# Editing an antibody Fv against a Clostridia protein

The target was a dinitrogenase iron-molybdenum cofactor biosynthesis domain-containing protein from Clostridia.

Target sequence: MKIAVATDGKTLTSRVAGEFTQCTHLLIVDMETMAFEAFEHDRVRDEEGLALAQLVVRHDCEALITGRIEGEPFELLAAEQITRYYGAGYTAAEALDLMEKLQLEIICDYEGSPDHLHGLSCEGACEGVEH

Starting Fv, numbered sequentially along each chain: VH: QVQLVQSGAEVKKPGSSVKVSCKASGYISRLSLFHWVRQAPGQGLEWIGYILPLNGETEYNQKFKDKATITADESTNTAYMELSSLRSEDTAVYYCARSLPGLQYWGQGTLVTVSS VL: DIQMTQSPSTLSASVGDRVTITCSASSSVYLLHWYQQKPGKAPKLLIYTASNLASGVPARFSGSGSGTEFTLTISSLQPDDFATYYCHQSYGNEETFGQGTKVEVK

Predicted starting complex, target first:
Amino acid sequence: MKIAVATDGKTLTSRVAGEFTQCTHLLIVDMETMAFEAFEHDRVRDEEGLALAQLVVRHDCEALITGRIEGEPFELLAAEQITRYYGAGYTAAEALDLMEKLQLEIICDYEGSPDHLHGLSCEGACEGVEH
Amino acid sequence: QVQLVQSGAEVKKPGSSVKVSCKASGYISRLSLFHWVRQAPGQGLEWIGYILPLNGETEYNQKFKDKATITADESTNTAYMELSSLRSEDTAVYYCARSLPGLQYWGQGTLVTVSS
Amino acid sequence: DIQMTQSPSTLSASVGDRVTITCSASSSVYLLHWYQQKPGKAPKLLIYTASNLASGVPARFSGSGSGTEFTLTISSLQPDDFATYYCHQSYGNEETFGQGTKVEVK
């Protein structure tokens, strides 16, 4: 099981980024072994975060832990059934722990989404999620 | 129940070093950090640093970067903190704690006294 | 590094009073926790992540706030609540505690 974490650094003690598009790194963590790869995010060339979201898809991740995520990256991950967890501010390690305990909020929608059905059909019932 | 048991009080001379241990028992996530926090006599709490035992990643308060070395042994669920070049102002109670998040579990504290 | 300032430094109150302690951060933090400490004892977690009550903590304790301003409230002070209280941010690269607030039972 692989989990992606959008971070402000390249280690498991790095913080989950408050905005997906502003993260400096993406960690791809194998939850069985805890081995991980860290990928630098070129925020200038990937202003919308779509390349980063495609990286999550290419690594066959089951979920992404991030702060706020909107637009095409959100839509791509939702279409690929990759669950989005809100973990802004935690270290990657803390956020992964909370995810395993089912204690992270799931990101079901965003402001201005073409599909405004908040809390519906969002893997694991996202009622009350705040960004 | 999770318990953190620290090594006993130490009396040390200036210039020496001390190594404090903190052994966790009970279930604790492999992703939980070990923290070290100190409290000088009559003073508030001061964060020293942490370690992720899984892979040895550490962070330190800059004030203690050259004073403290934090290590861990994941197989024994034990963290260590070594204080070097001890001075009288290093006299304090030293606590270990574990994050979940927030420092939910605390050791009993280890008094380190530095005197001539 | 993020400075944490508590107010007041010392507070005298009677049993039954509503007690409010504030914690101000020099910049925004996502993770703010509250601890109680009695003389000679290790600190005890009361509130984690601004508003979540820790296990075994009485319901008279509550936390609120976000960004740079946070509040710990004791709705009806009990004799057992005489202690020093600390806020703690665990968001910055260097974690910091507030200087503490001593609550004295009048």
């Amino acid at each position: 099981m692989k989990i992606a974490v959008a971070t402000d650094g390249k280690t498991l003690t790095s913080r989950v980024a408050g905005e997906f598009t502003q993260c400096t790194h993406l960690l791809i963590v194998d939850m069985e072994t805890m081995a991980f790869e860290a990928f630098e995010h070129d925020r200038v060339r990937d202003e919308e975060g779509l390349a980063l979201a495609q990286l999550v898809v290419r690594h066959d991740c089951e979920a992404l832990i991030t702060g706020r995520i909107e637009g095409e990256p959100f839509e791509l991950l939702a279409a690929e059934q990759i669950t989005r967890y809100y973990g802004a501010g935690y270290t990657a390690a803390e956020a992964l722990d909370l995810m395993e305990k089912l204690q992270l909020e799931i990101i079901c929608d965003y402001e201005g989404s073409p599909d405004h059905l908040h809390g519906l059909s969002c893997e694991g019932a996202c009622e009350g999620v705040e960004h | 129940q999770v318990q953190l048991v620290q090594s006993g009080a130490e009396v040390k001379k200036p210039g020496s070093s001390v190594k404090v241990s903190c052994k966790a028992s009970g279930y604790i996530s492999r992703l939980s950090l070990f923290h070290w926090v100190r409290q000088a006599p009559g003073q508030g709490l001061e964060w020293i640093g942490y370690i992720l035992p899984l892979n040895g990643e550490t962070e330190y308060n800059q004030k203690f970067k050259d004073k403290a070395t934090i290590t861990a042994d994941e197989s024994t669920n034990t963290a260590y903190m070594e204080l070097s070049s001890l001075r009288s102002e290093d006299t304090a109670v030293y606590y270990c704690a574990r994050s979940l998040p927030g420092l939910q579990y605390w050791g009993q504290g280890t008094l380190v006294t530095v005197s001539s | 590094d993020i400075q944490m300032t508590q107010s007041p430094s010392t507070l005298s109150a009677s049993v039954g009073d509503r007690v409010t302690i504030t914690c101000s951060a020099s910049s925004s933090v996502y993770l703010l926790h509250w601890y109680q400490q009695k003389p000679g004892k290790a600190p005890k977690l009361l509130i984690y992540t601004a508003s979540n009550l820790a296990s075994g903590v009485p319901a008279r304790f509550s936390g609120s706030g976000s960004g740079t301003e946070f509040t710990l409230t004791i709705s009806s002070l009990q004799p057992d609540d005489f202690a020093t209280y600390y806020c703690h941010q665990s968001y910055g690269n260097e974690e910091t505690f507030g200087q503490g607030t001593k609550v004295e039972v009048k």

Every structure and binding effect described here was computed, and none was measured.

1. Adding heavy L100T, in CDR-H3, was predicted to make binding tighter. The leucine had only grazed the target's Asp97 and Lys101, whereas the threonine settled against target Leu98. A shorter, partly polar side chain may have suited this charged stretch of the target while still offering the leucine a methyl group. This mutant became the working design.

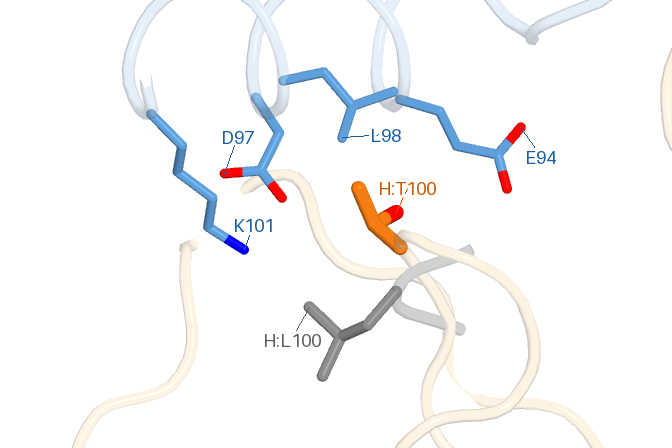
Heavy L100T, with the old side chain in gray, the new one in orange, and target Glu94, Asp97, Leu98 and Lys101 in blue. These views use one predicted model apiece and draw its polar contacts as dashes; the text counts only contacts that most of the models share.

2. As far as predicted binding went, heavy L31F, in CDR-H1, was detrimental. Heavy Leu31 had nestled among target Met34, Ala93, Leu96 and Asp97, a largely nonpolar patch. Phenylalanine kept those neighbours and reached target Met31, and heavy Arg30 gained a salt bridge to target Glu100. The added contacts did not explain the loss, though the rigid ring may have fitted the patch less comfortably. Leucine stayed.

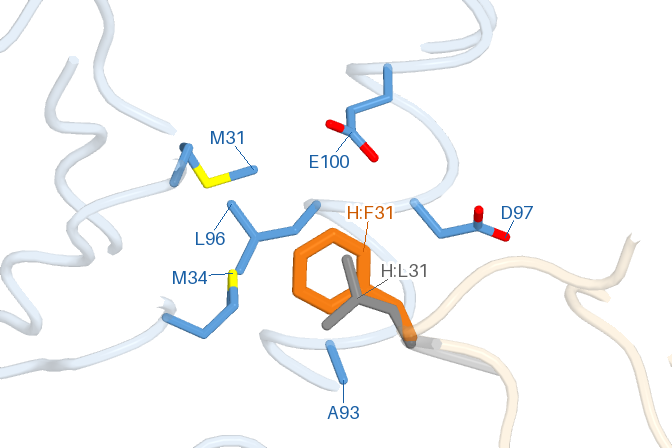
Heavy L31F among target Met31, Met34, Ala93, Leu96, Asp97 and Glu100.

3. The heavy L31I mutant was built from the working design and was modelled as the weaker binder. Isoleucine met the same target residues as leucine: Met34, Ala93, Leu96 and Asp97. The two side chains differ mainly in where they branch, so this patch probably responded to shape as well as to hydrophobicity. The edit was dropped.

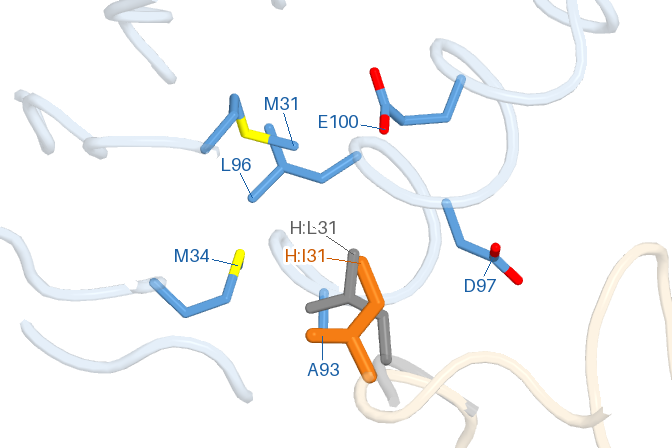
Heavy L31I with the target's Met31, Met34, Ala93, Leu96, Asp97 and Glu100.

4. Given light Y30T, in CDR-L1, computed binding stayed about level. The tyrosine had rested on target Ala88 and Gly89, while threonine only brushed target Tyr86 and Ala88. Hydrogen bonds from heavy Ser99 to target Glu94 and from light Thr49 to target Tyr90 disappeared. Meanwhile, heavy Tyr50 gained a hydrogen bond to target Arg15, and heavy Thr100 met target Tyr90. These shifts may have cancelled out, and the working design kept its tyrosine.

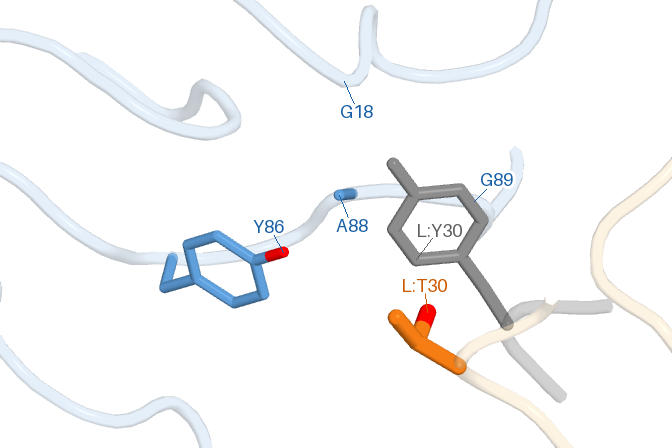
Light Y30T beside target Gly18, Tyr86, Ala88 and Gly89.

5. Light G92D, in CDR-L3, led to a predicted loss of affinity. The backbone at this position hydrogen-bonded to target Arg15 both before and after, and heavy Tyr50 and light Asn93 gained hydrogen bonds to the same arginine. The aspartate formed no salt bridge, however, and light Tyr30 lost its hold on target Ala88 and Gly89. Replacing a flexible glycine may have disturbed the way the light-chain loops sat, and the edit was discarded.

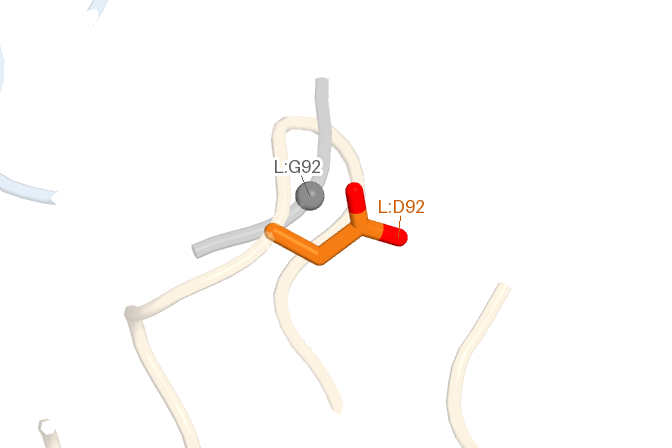
Light G92D, with no target residue near enough to be drawn.

6. The mutant combining heavy N55W, in CDR-H2, with light Y91D, in CDR-L3, seemed in the prediction to bind far less strongly than the working design. Heavy Asn55 had scarcely reached target Leu12, whereas tryptophan lay against Leu12 and Met34 and hydrogen-bonded to the Met34 backbone. Light Asp91 kept the tyrosine's contact with target Gly89 but lost its backbone hydrogen bond to target Arg15. Elsewhere, heavy Glu57 lost hydrogen bonds to target Thr11 and Thr13 and light Tyr30 left target Ala88, although heavy Tyr50 gained bonds to target Arg15 and the Thr13 backbone. This mutant alone could not apportion the blame, and neither edit was kept.

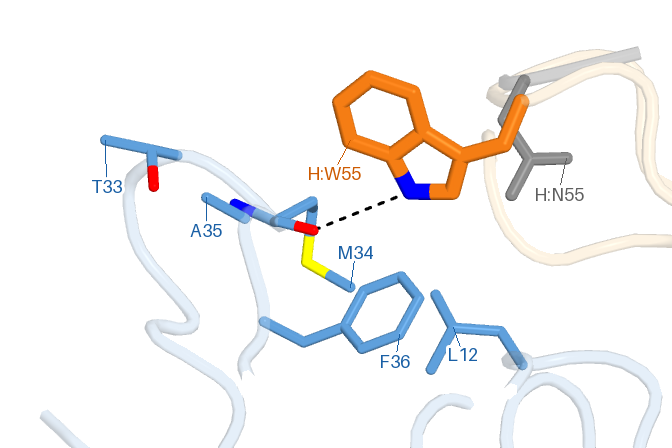
Heavy N55W near target Leu12, Thr33, Met34, Ala35 and Phe36.

7. Adding heavy N55M on its own was expected to make binding far weaker. Methionine leaned on target Leu12 and Phe36, where asparagine had made only a glancing contact with Leu12. Both larger, hydrophobic replacements had now added contact in mutants that fared much worse. The contacts gave no reason, but asparagine often supports tight turns and may have held CDR-H2 in shape. It was retained.

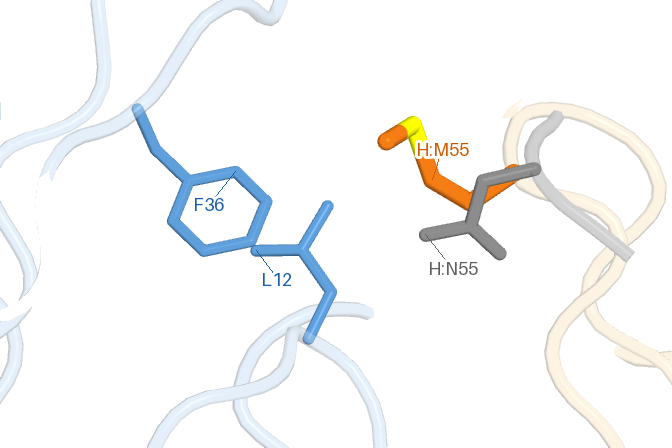
Heavy N55M next to target Leu12 and Phe36.

8. For modelled binding to the target, light Y91K was roughly neutral. The tyrosine had touched target Gly89 and hydrogen-bonded through its backbone to target Arg15, while lysine merely skimmed that arginine. Neither interaction therefore appeared essential in this setting. The working design was left as it was.

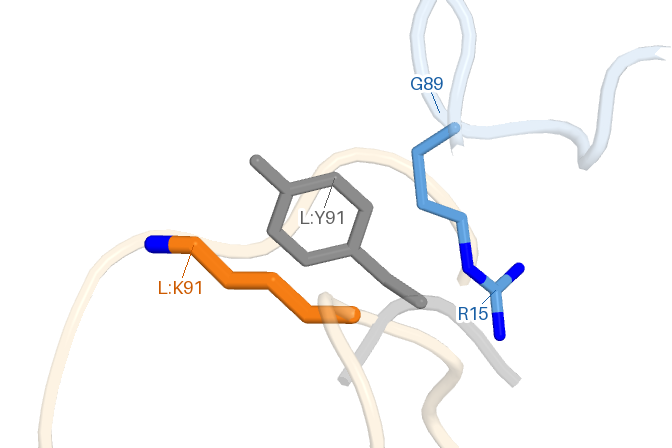
Light Y91K alongside target Arg15 and Gly89.

9. A mutant with heavy S99G, in CDR-H3, and light N93G, in CDR-L3, was built from the working design and was predicted to be the stronger binder. Heavy Gly99 gave up the serine's hydrogen bond to target Glu94. Light Gly93 came just within reach of target Arg15 and Thr91, where asparagine had made no lasting contact. Around them, heavy Thr100 met target Tyr90, light Tyr91 lay against target Arg15, and light Gly92 formed a backbone-to-backbone hydrogen bond with target Gly89, although light Thr49 lost its bond to target Tyr90. The glycines may have let their neighbours settle more closely, but neither could be credited separately. Both entered the working design.

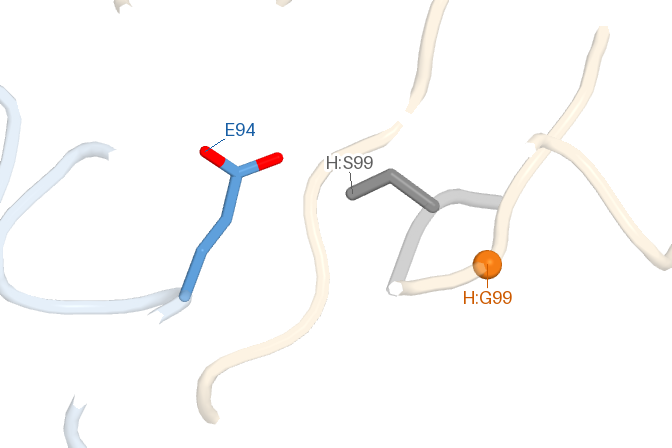
Heavy S99G shown with target Glu94.

10. Given light G93N and light E94P together, predicted binding dropped. The first edit restored the earlier asparagine, and the second removed a salt bridge between light Glu94 and target Arg15. Neither new residue held a steady contact. Target Arg15 also lost its packing with light Tyr91 and its hydrogen bond to the light Gly92 backbone, and light Tyr30 left target Gly89. Lost charge pairing, a stiffer CDR-L3 or both could have been responsible. The pair was set aside.

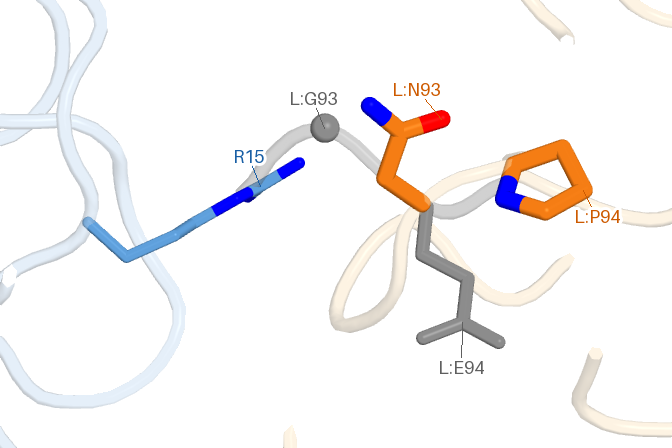
Light G93N and E94P beside target Arg15.

11. Light L31Y, in CDR-L1, together with light Y91F gave about the same predicted affinity. Light Tyr31 preserved the leucine's contacts with target Gly89 and Tyr90, and added contact with Ala88 and a hydrogen bond to its backbone. Light Phe91 met target Arg15 and Gly89 just as tyrosine had, so those contacts did not seem to need the hydroxyl. Light Glu95, however, came close to target Glu94, and repulsion between them may have offset any gain. Neither edit was carried forward.

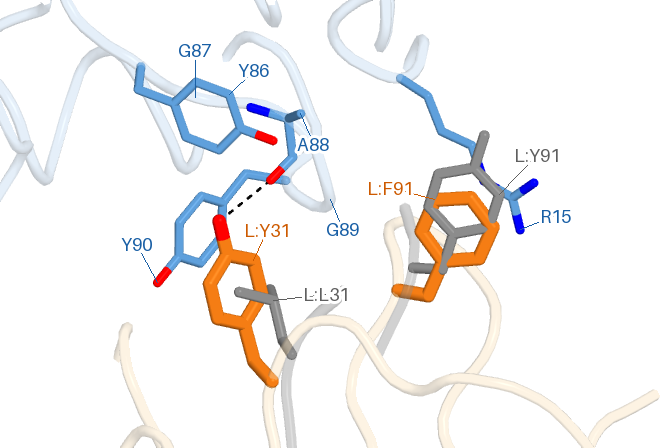
Light L31Y and Y91F with target Arg15 and the stretch from Tyr86 to Tyr90.

12. The heavy Y50I mutant, edited in CDR-H2, appeared by computation to bind more strongly than the working design. Tyrosine and isoleucine alike made only faint contact with target Thr13 and Thr91. Heavy Glu59 now rested against target Thr13, while heavy Leu52 lost its contact with that threonine, heavy Glu57 lost a hydrogen bond to it, and light Tyr91 left target Gly89. These changes did not readily explain the gain, though removing the bulky ring may have eased crowding. Isoleucine joined the working design.

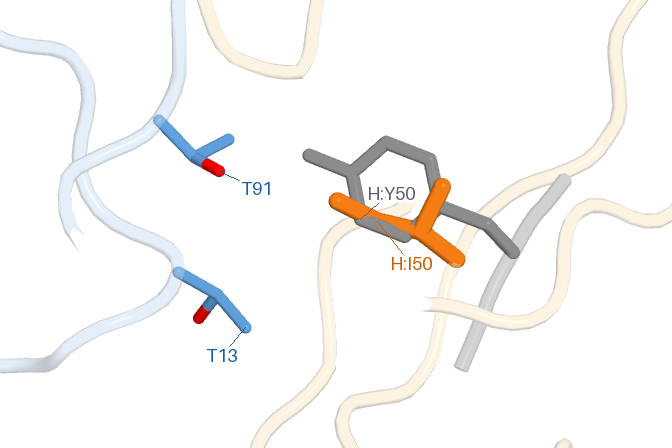
Heavy Y50I near target Thr13 and Thr91.

13. Adding heavy I50M was predicted to make little difference to binding. Methionine, like isoleucine, stayed at the fringe of target Thr13 and Thr91. This fitted the idea that the position preferred a nonpolar side chain slimmer than tyrosine, with little regard for its exact shape. Isoleucine remained.

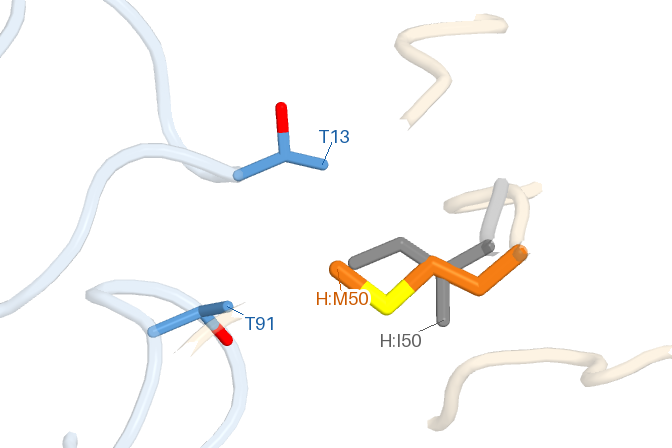
Heavy I50M with the target's Thr13 and Thr91.

14. In terms of computed binding, heavy L31G combined with light Y91F was severely detrimental. Glycine gave up the leucine's close fit against target Met34, Ala93, Leu96 and Asp97, leaving only slight contact with Ala93, Glu94 and Asp97. Light Phe91 still lay against target Arg15 and gained Gly89, but lost the backbone hydrogen bond to the arginine. The emptied hydrophobic patch was the likelier cause, since light position 91 had tolerated change before, but the glycine was never tried alone. Both edits were rejected.

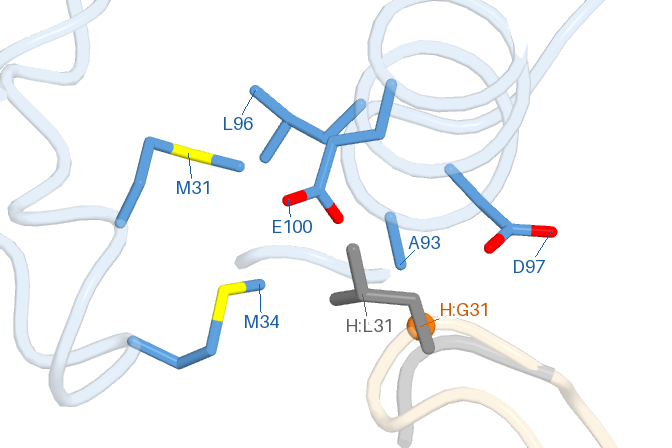
Heavy L31G facing target Met31, Met34, Ala93, Leu96, Asp97 and Glu100.

15. The mutant with heavy T58S, in CDR-H2, and light L31F was built from the working design and was modelled as neither clearly stronger nor weaker. Serine, like threonine, hardly reached target Thr13. Phenylalanine covered target Gly89 and Tyr90 as leucine had, while heavy Pro101 lost its contact with Tyr90. The larger ring seemed to be accommodated without finding new partners, and neither edit was adopted.

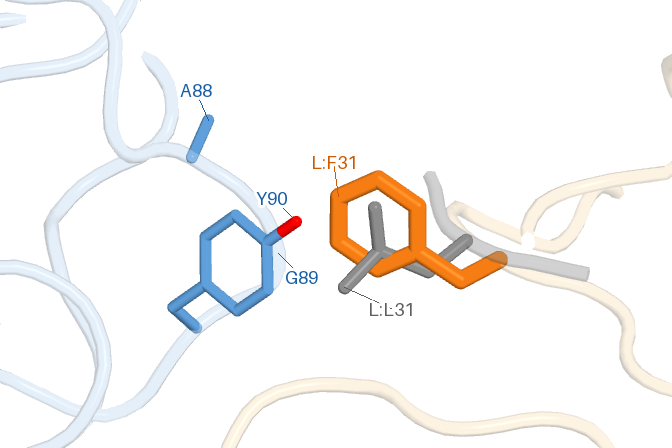
Light L31F beside target Ala88, Gly89 and Tyr90.

The best design overall was mutant 12, which carried heavy Y50I, S99G and L100T together with light N93G. It was predicted to bind far better than the starting Fv, and its interface was modelled with confidence.

Final Fv: VH: QVQLVQSGAEVKKPGSSVKVSCKASGYISRLSLFHWVRQAPGQGLEWIGIILPLNGETEYNQKFKDKATITADESTNTAYMELSSLRSEDTAVYYCARGTPGLQYWGQGTLVTVSS VL: DIQMTQSPSTLSASVGDRVTITCSASSSVYLLHWYQQKPGKAPKLLIYTASNLASGVPARFSGSGSGTEFTLTISSLQPDDFATYYCHQSYGGEETFGQGTKVEVK

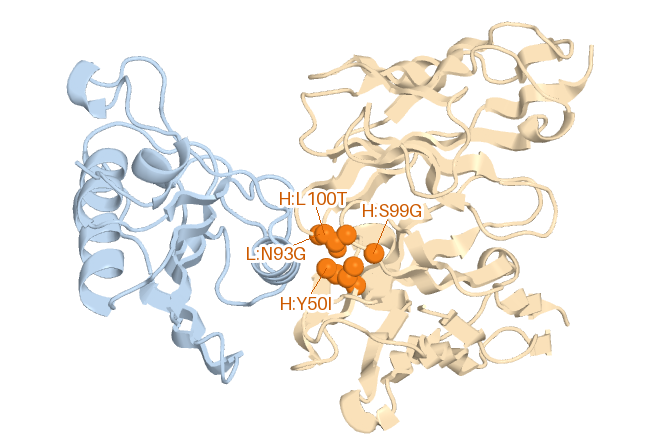
The whole final complex, with the target in pale blue, the binder in pale orange, and the side chains that differ from the start as orange spheres.

What, then, did this target want from a binder? On the heavy chain, the predictions favored leucine at position 31, fitted against target Met34, Ala93, Leu96 and Asp97. They also favored a small threonine at heavy 100, against target Tyr90, Glu94 and Leu98, along with isoleucine or methionine at heavy 50 and asparagine at heavy 55. Several unedited residues supported the final interface, although their preferences went untested. Heavy Ser29 hydrogen-bonded to target Asp97, heavy Arg30 paired with target Glu100, heavy Leu52 and Leu54 covered target Leu12, Ala93 and Met34, and heavy Glu57 lay along target Thr11 to Thr13.

On the light chain, the predictions favored a flexible CDR-L3 with an acidic partner for target Arg15. That meant keeping light Gly92 and Glu94 and adding light Gly93, whose benefit was seen jointly with heavy Gly99. Light positions 30, 31 and 91 were more forgiving, with leucine or an aromatic ring at light 31 able to cover target Gly89 and Tyr90.

The predictions argued against reshaping or removing the side chain of heavy Leu31, placing a large hydrophobic residue at heavy 55, putting aspartate at light 92, or exchanging light Gly93 and Glu94 for asparagine and proline. Extra contact alone was a poor guide, and every step that improved predicted binding made side chains smaller.